Biochemist: The target is the C-terminal domain-containing protein of the CapF type, annotated as a bacterial capsular polysaccharide assembling protein: MFREPHDILEMELHSDERGRLNEVLRHIDHGIPSGGQLYVFTINPGFRRGDHYHTYKREWFTCVSGEAIVLVEDKEGNKKKILLSSEKPAVFYCGPYTSHALINKGDVEAVVVSYGSHQHDPDEPDTYAKFIEYGEDL

The starting design is an 88-residue minibinder: MSLRDQILELVAPGNEDPAFPEGGRLTPRAVESVRERAASMSPEELREAAEALKESMEGKPLGDVKERKSSSNTARVIMIIMKELRKR

Co-folded model of the target and the binder:
Amino acid sequence: MFREPHDILEMELHSDERGRLNEVLRHIDHGIPSGGQLYVFTINPGFRRGDHYHTYKREWFTCVSGEAIVLVEDKEGNKKKILLSSEKPAVFYCGPYTSHALINKGDVEAVVVSYGSHQHDPDEPDTYAKFIEYGEDL
Amino acid sequence: MSLRDQILELVAPGNEDPAFPEGGRLTPRAVESVRERAASMSPEELREAAEALKESMEGKPLGDVKERKSSSNTARVIMIIMKELRKR
């Protein structure tokens, strides 16, 4: 269901007196490869993470607290800016050769959950640096 | 040596300056040093430095902790330079 080179799907948010719930990934319905790895990372206000691309690994990101701006650039140089907010849940997909960075321009910590198509292998990390700019977002 | 070249050397792999430890986090002293140098640069010099830093990191494999931290430090320096350029 996620399209190349990158895509975003909004997730339905369910709320009641206990709190909130939204799904992130459905293995079959979303075409998620097995054998991957789940990550959690944070971004403090005024910082960025990422600034890289992969040649065969695929990644899915969702913001579960706070918000982050995703800057993305495909291999043809087309750029896009996407807001991932915990208040409007969505999953951002990034395919091979698409560079990405996540920026926290807010005033609270951003918490991001990520699924990678492959477990980290220190002998084959498949990660290459690329700094991404988009307008005034840094 | 130009201010651009001075900044490039600060983030270069193998730099022994304690303010820019390879594989380590930029210290407040290192961040202030970059800001002070950037404040003395013309807009053209700032653009050239940012472009040189982006080129120096582009396509580099990020295999171990040192490489990832060096890339992160370079990205942080680019942010400082670009923010200074935008004040002008």

Where do they meet?

Structural biologist: Binder helices 3 and 4 lie against target F131, E133 and L138, with helix 4 also reaching strand residues F47 and R48. The loop between those helices follows target T127 to K130. All structures and effects here come from a model's predictions, with nothing measured in a lab. Each candidate mutates the template, meaning the best design so far.

Biochemist: The first candidate has L to F at position 62 and R to K at positions 76 and 86. On the target, these positions contact T127 to A129, F47, and G135, E136 and L138, respectively. Gain, loss, or wash?

Structural biologist: A large predicted loss. No reliable complex emerges, so I can't single out a mutation.

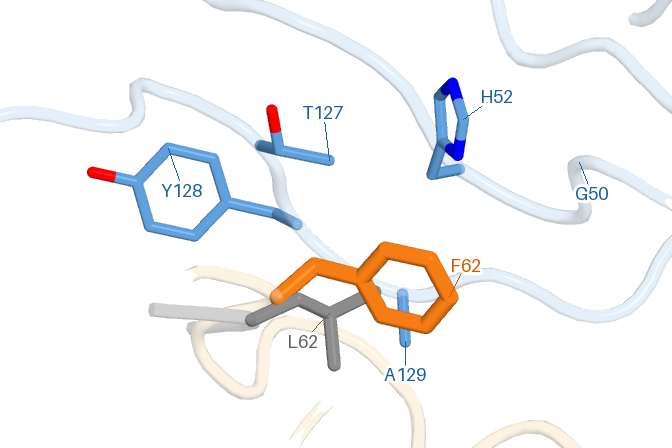
L to F at position 62, with the old side chain gray, the new one orange, and target residues including T127, Y128 and A129 blue. Dashes in these pictures mark polar contacts in a single prediction; a bond that most other predictions lack is treated as absent in the text.

Biochemist: Binder E51, in helix 3, sits near the like charge of target E133. Which way does affinity move with E to R at position 51?

Structural biologist: It is predicted to stay put. The arginine finds no lasting partner, and the repulsion it removes probably costs little.

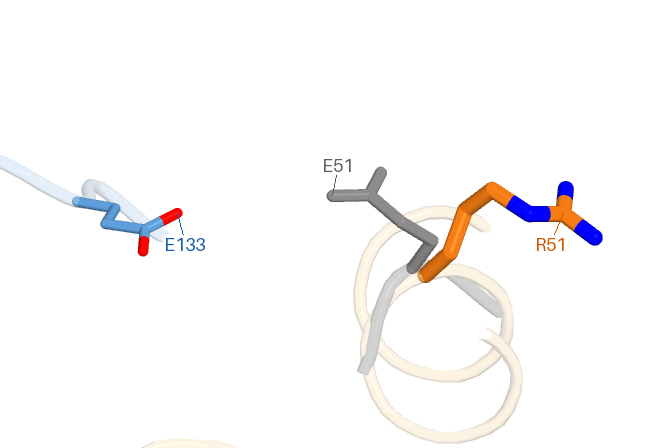
E to R at position 51, beside target E133.

Biochemist: Take E to F at position 51, K to L at 54 and I to V at 78. Binder E51 is near target E133, binder K54 forms a salt bridge with it, and positions 54 and 78 touch target F131. Does this improve or spoil binding?

Structural biologist: It spoils predicted binding badly, leaving no dependable pose. Losing the salt bridge while trimming the packing around target F131 may be responsible.

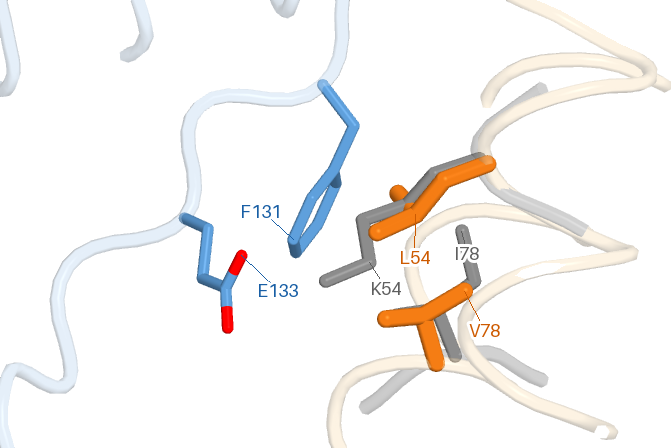
K to L at position 54 and I to V at 78, with target F131 and E133.

Biochemist: Binder M79, in helix 4, rests against target R48 and F131. Tell me whether M to V at position 79 raises, lowers, or preserves binding.

Structural biologist: It raises predicted binding, and this becomes the template. Valine keeps target F131 and trades R48 for L138. A compact hydrophobic side chain seems to fit these nonpolar neighbours better than a long, flexible one.

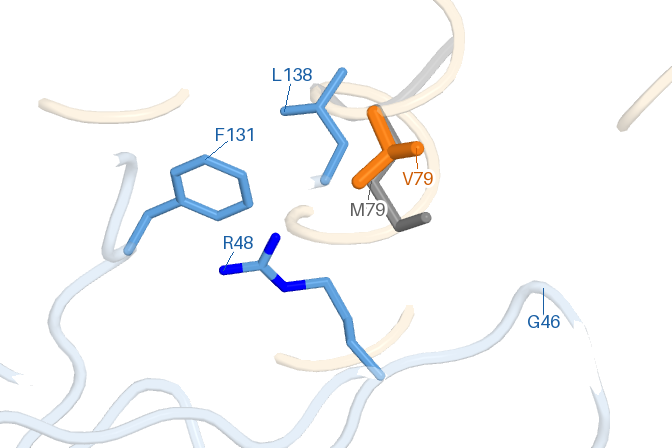
M to V at position 79, with target R48, F131 and L138.

Biochemist: Binder D64, in the loop, has no stable target contact. Does the design bind better with D to T at position 64?

Structural biologist: No, the prediction is about the same. Threonine doesn't engage the target either.

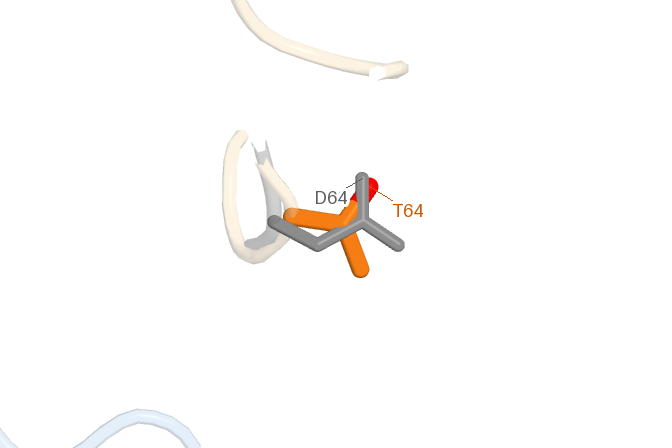
D to T at position 64, with no target residue near enough to draw.

Biochemist: Binder A75, in helix 4, touches target F131. Quick check on A to V at position 75: gain, loss, or wash?

Structural biologist: A computed wash. Valine also reaches target R48 and D51, but methyl groups presumably gain little against charged residues. The template keeps alanine.

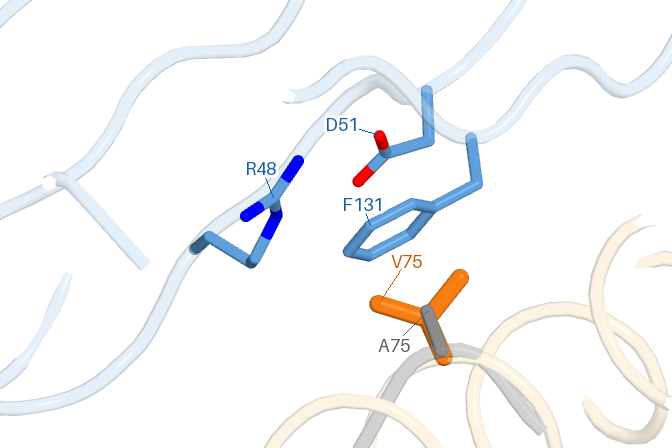
A to V at position 75, with target R48, D51 and F131.

Biochemist: Binder R86 hydrogen-bonds to the backbone of target G135 and E136 and leans on E136 and L138. Where does affinity go with R to Y at position 86?

Structural biologist: Essentially nowhere, in the model. Tyrosine keeps that packing and the bond to target G135, which suggests the positive charge is dispensable.

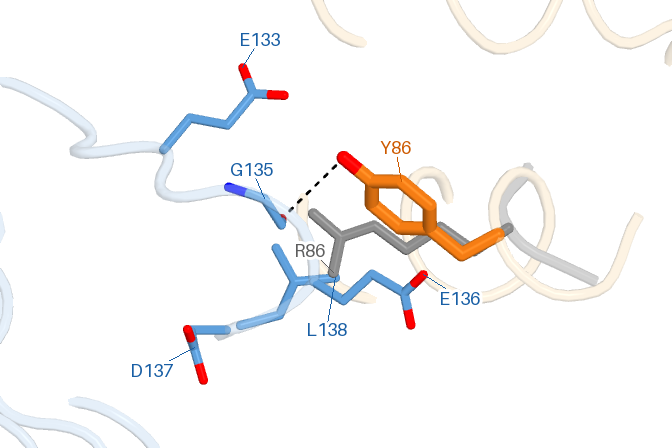
R to Y at position 86, with target G135, E136 and L138.

Biochemist: Now G to W at position 59, R to Q at 68 and V to E at 79. The glycine makes a backbone hydrogen bond with target A129, the arginine grazes target H120, and the valine meets target F131 and L138. Do these help or hurt?

Structural biologist: They hurt predicted binding severely, and no convincing complex forms. A charge against hydrophobic residues could be costly, as could a bulky ring replacing a flexible glycine, but the effects can't be separated.

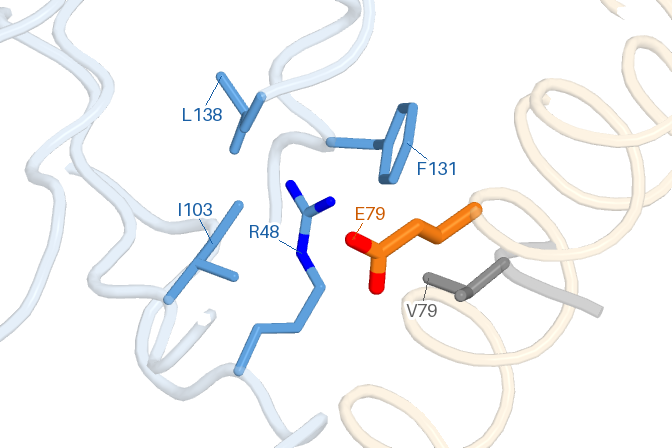
V to E at position 79, with target R48, F131 and L138.

Biochemist: Binder S70, in helix 4, makes no consistent target contact. Does S to A at position 70 raise, lower, or preserve binding?

Structural biologist: It is expected to preserve it. Alanine stays off the interface too.

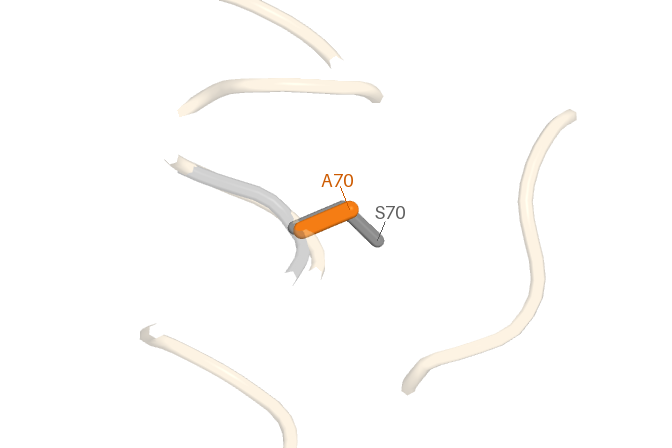
S to A at position 70, with no target residue within drawing range.

Biochemist: In the loop, take E to K at position 58, K to R at 60 and L to Y at 62. The glutamate pairs with target K130, the lysine's backbone bonds to target A129, and the leucine lies along target T127 to A129. Is binding better?

Structural biologist: No, it is predicted to be worse. The backbone hydrogen bonds at positions 60 and 62 survive, but binder K58 loses target K130 and only brushes A129, while binder Y62 loses target Y128. Either loss could contribute.

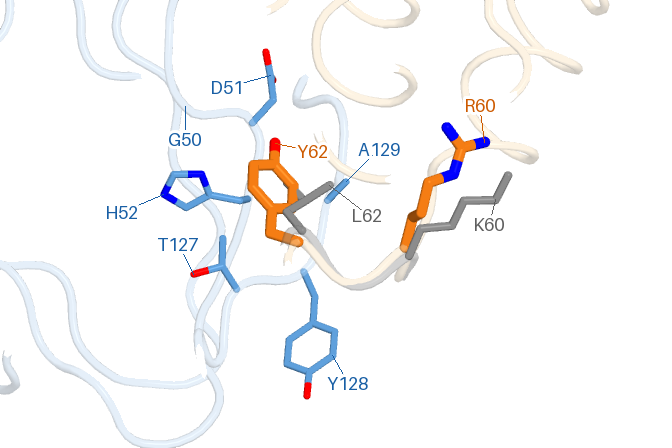
L to Y at position 62 and K to R at 60, with target T127, Y128 and A129.

Biochemist: Back to binder V79, against target F131 and L138. V to F at position 79: gain, loss, or wash?

Structural biologist: A large computed loss. Phenylalanine hardly reaches target F131 and loses L138. The ring is probably too bulky to let the helix settle here.

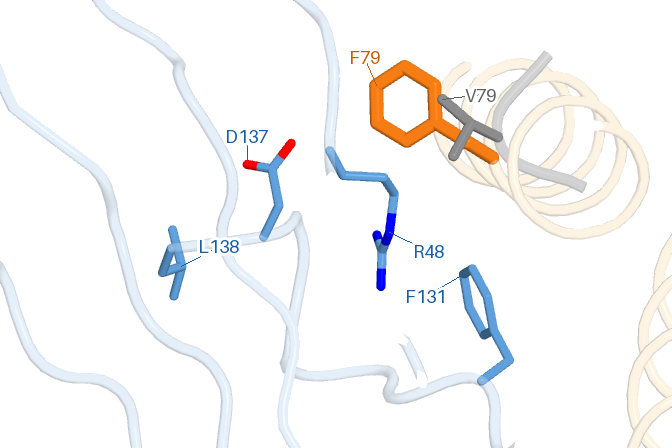
V to F at position 79, with target R48, F131 and L138.

Biochemist: Binder L62 contacts target T127, Y128 and A129. Which direction does affinity take with L to H at position 62 alone?

Structural biologist: Downward, by prediction. Histidine keeps the backbone bond and the packing on target T127 and A129, but loses Y128, just as tyrosine does. Leucine's branched aliphatic shape seems to suit this spot better than a flat ring.

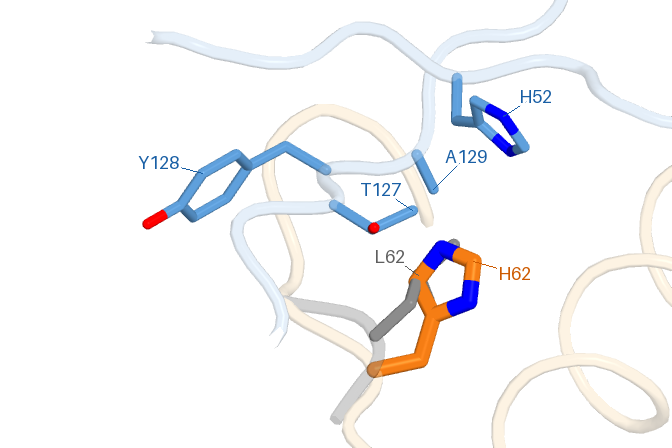
L to H at position 62, with target H52, T127, Y128 and A129.

Biochemist: Binder I78, in helix 4, presses on target F131. Does I to F at position 78 tend to improve or spoil binding?

Structural biologist: It greatly spoils modelled binding. The ring touches target F131 and E133, but binder K54 shifts its packing from the former to the latter. Binder M57 also loses target A129, and binder K83 loses target L138. The extra bulk apparently disturbs the surrounding fit.

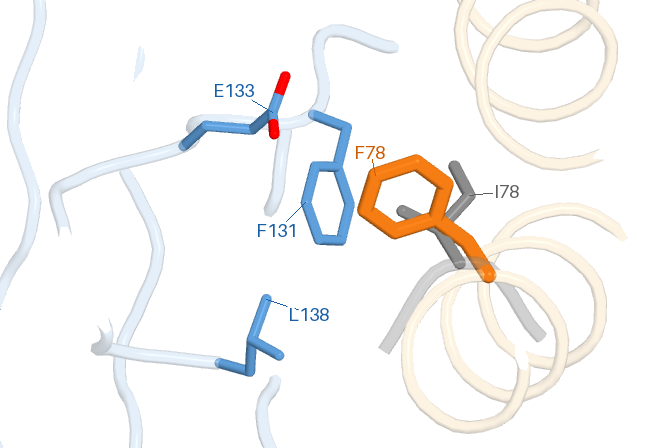
I to F at position 78, with target F131, E133 and L138.

Biochemist: Consider E to P at position 58, A to I at 75 and V to A at 79. Position 58 pairs with target K130, the other two touch target F131, and 79 also meets target L138. Is binding raised, lowered, or preserved?

Structural biologist: Sharply lowered in the prediction, with no trustworthy pose. Proline may distort the loop, isoleucine may crowd the interface, or alanine may leave a gap.

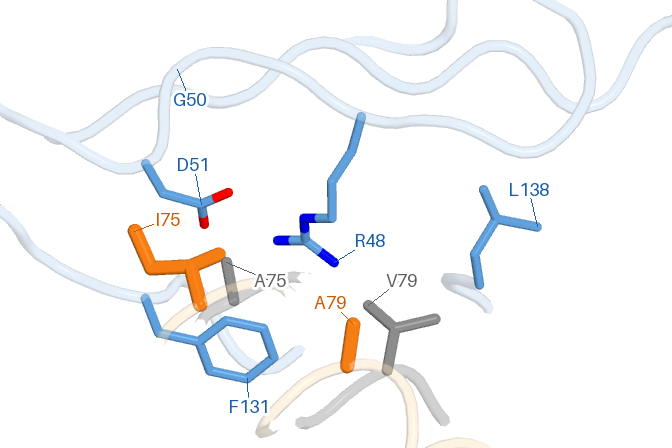
A to I at position 75 and V to A at 79, with target R48, D51, F131 and L138.

Biochemist: Binder S71, in helix 4, just skims target A129. Is binding better with S to A at position 71?

Structural biologist: No, it is computed to be about the same. That faint contact disappears, so it probably contributes little.

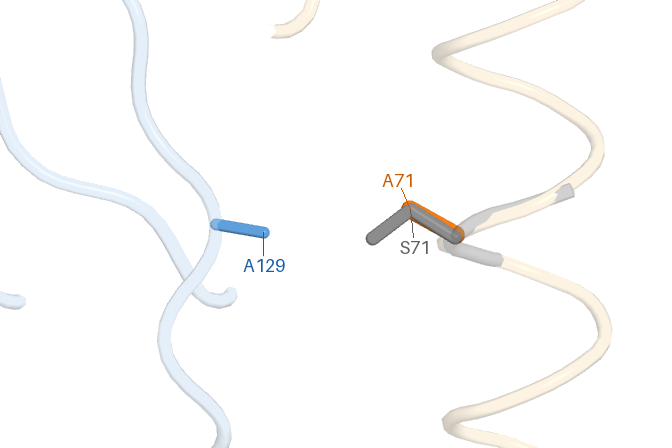
S to A at position 71, near target A129.

Biochemist: Binder E58 both lies against target K130 and forms a salt bridge with it. E to Y at position 58: gain, loss, or wash?

Structural biologist: A predicted wash. The salt bridge goes, but tyrosine still rests on the lysine, which may be enough.

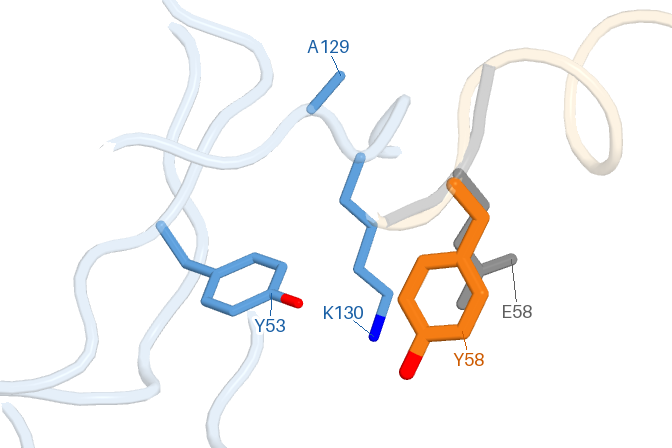
E to Y at position 58, with target Y53, A129 and K130.

Biochemist: From that same glutamate, which way does affinity move with E to L at position 58?

Structural biologist: Modelled affinity holds steady. Leucine also lies against target K130, so packing there seems to matter more than charge pairing. The earlier lysine, perhaps repelled, makes neither interaction. The template keeps glutamate.

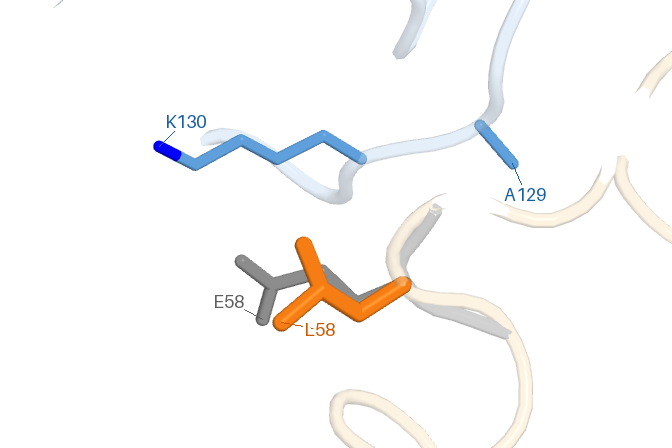
E to L at position 58, with target A129 and K130.

Biochemist: Next are M to Q at position 1, M to L at 82 and K to A at 83. Position 1 has no regular target contact. In helix 4, position 82 touches target E133 and L138, and 83 touches L138. Do they improve or spoil binding?

Structural biologist: They improve predicted binding, and all three enter the template. Binder L82 adds target F131 to its contacts, while binder A83 only grazes target L138 and binder Q1 stays unengaged. Elsewhere, binder R47 gains a salt bridge with target E133, and binder V79 loses target L138. Fuller packing around target F131 and the new bridge are plausible reasons, though no mutation is isolated.

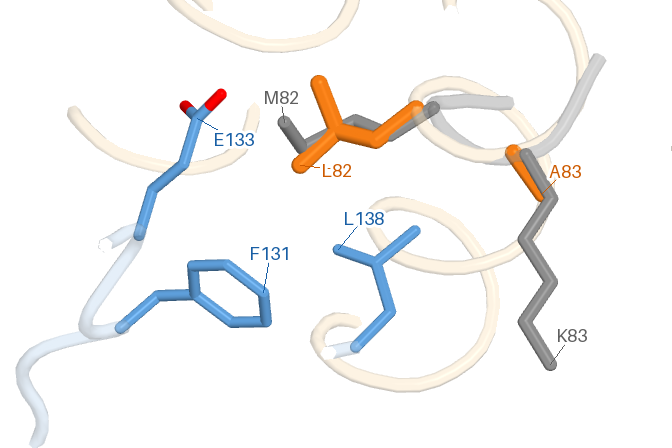
M to L at position 82 and K to A at 83, with target F131, E133 and L138.

Biochemist: Take K to Q at position 54, D to T at 64 and A to V at 75. The lysine bridges to target E133, it and the alanine touch target F131, and the aspartate has no steady partner. Do these raise, lower, or preserve binding?

Structural biologist: They are predicted to preserve it, so the template stands. Binder Q54 keeps target F131 and hydrogen-bonds to E133, binder V75 again adds target R48 and D51, and binder E51 is no longer close to target E133. The hydrogen bond and reduced repulsion may offset the lost salt bridge.

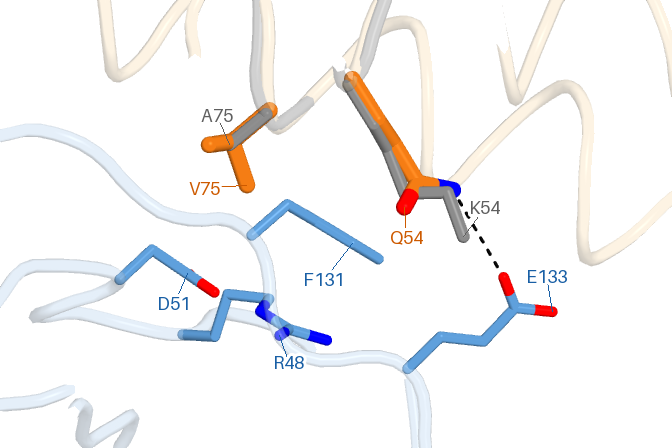
A to V at position 75 and K to Q at 54, with target R48, D51, F131 and E133.

Biochemist: Which design comes out best?

Structural biologist: The one with M to Q at position 1, M to V at 79, M to L at 82 and K to A at 83. It has a confidently modelled interface and is predicted to bind better than the start: QSLRDQILELVAPGNEDPAFPEGGRLTPRAVESVRERAASMSPEELREAAEALKESMEGKPLGDVKERKSSSNTARVIVIILAELRKR

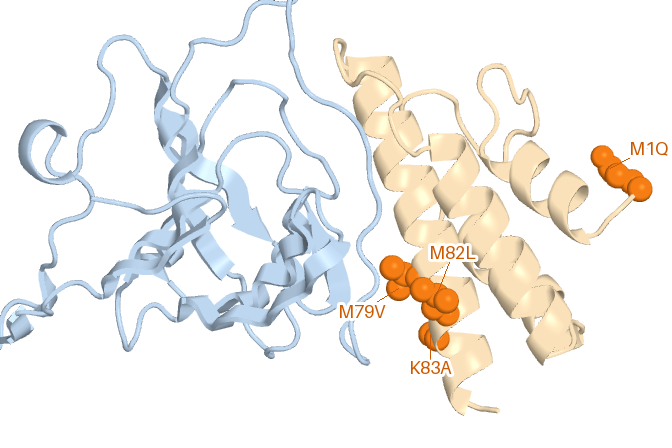
The final complex, with the target pale blue, the binder pale orange, and side chains that differ from the start as orange spheres.

Biochemist: So what does this target want from a binder?

Structural biologist: The predictions favor a close hydrophobic fit around target F131, built from binder M57, A75, I78, V79 and L82. Size matters: position 75 accepts alanine or valine, 79 does best with valine, and phenylalanine is one to avoid at 78 and 79.

They also favor a binder loop whose backbone bonds to target T127 and A129, with leucine rather than a ring at position 62 to reach target Y128. Position 58 can be glutamate, tyrosine or leucine, all of which lie against target K130. Binder R47 and K54 give target E133 polar partners, and glutamine appears tolerable at 54. The changes at 51, 64, 70, 71 and 86 offer little alone. Combinations that remove the polar group at 54 or put a charge at 79 fare very poorly, so both deserve caution, although neither change is seen in isolation.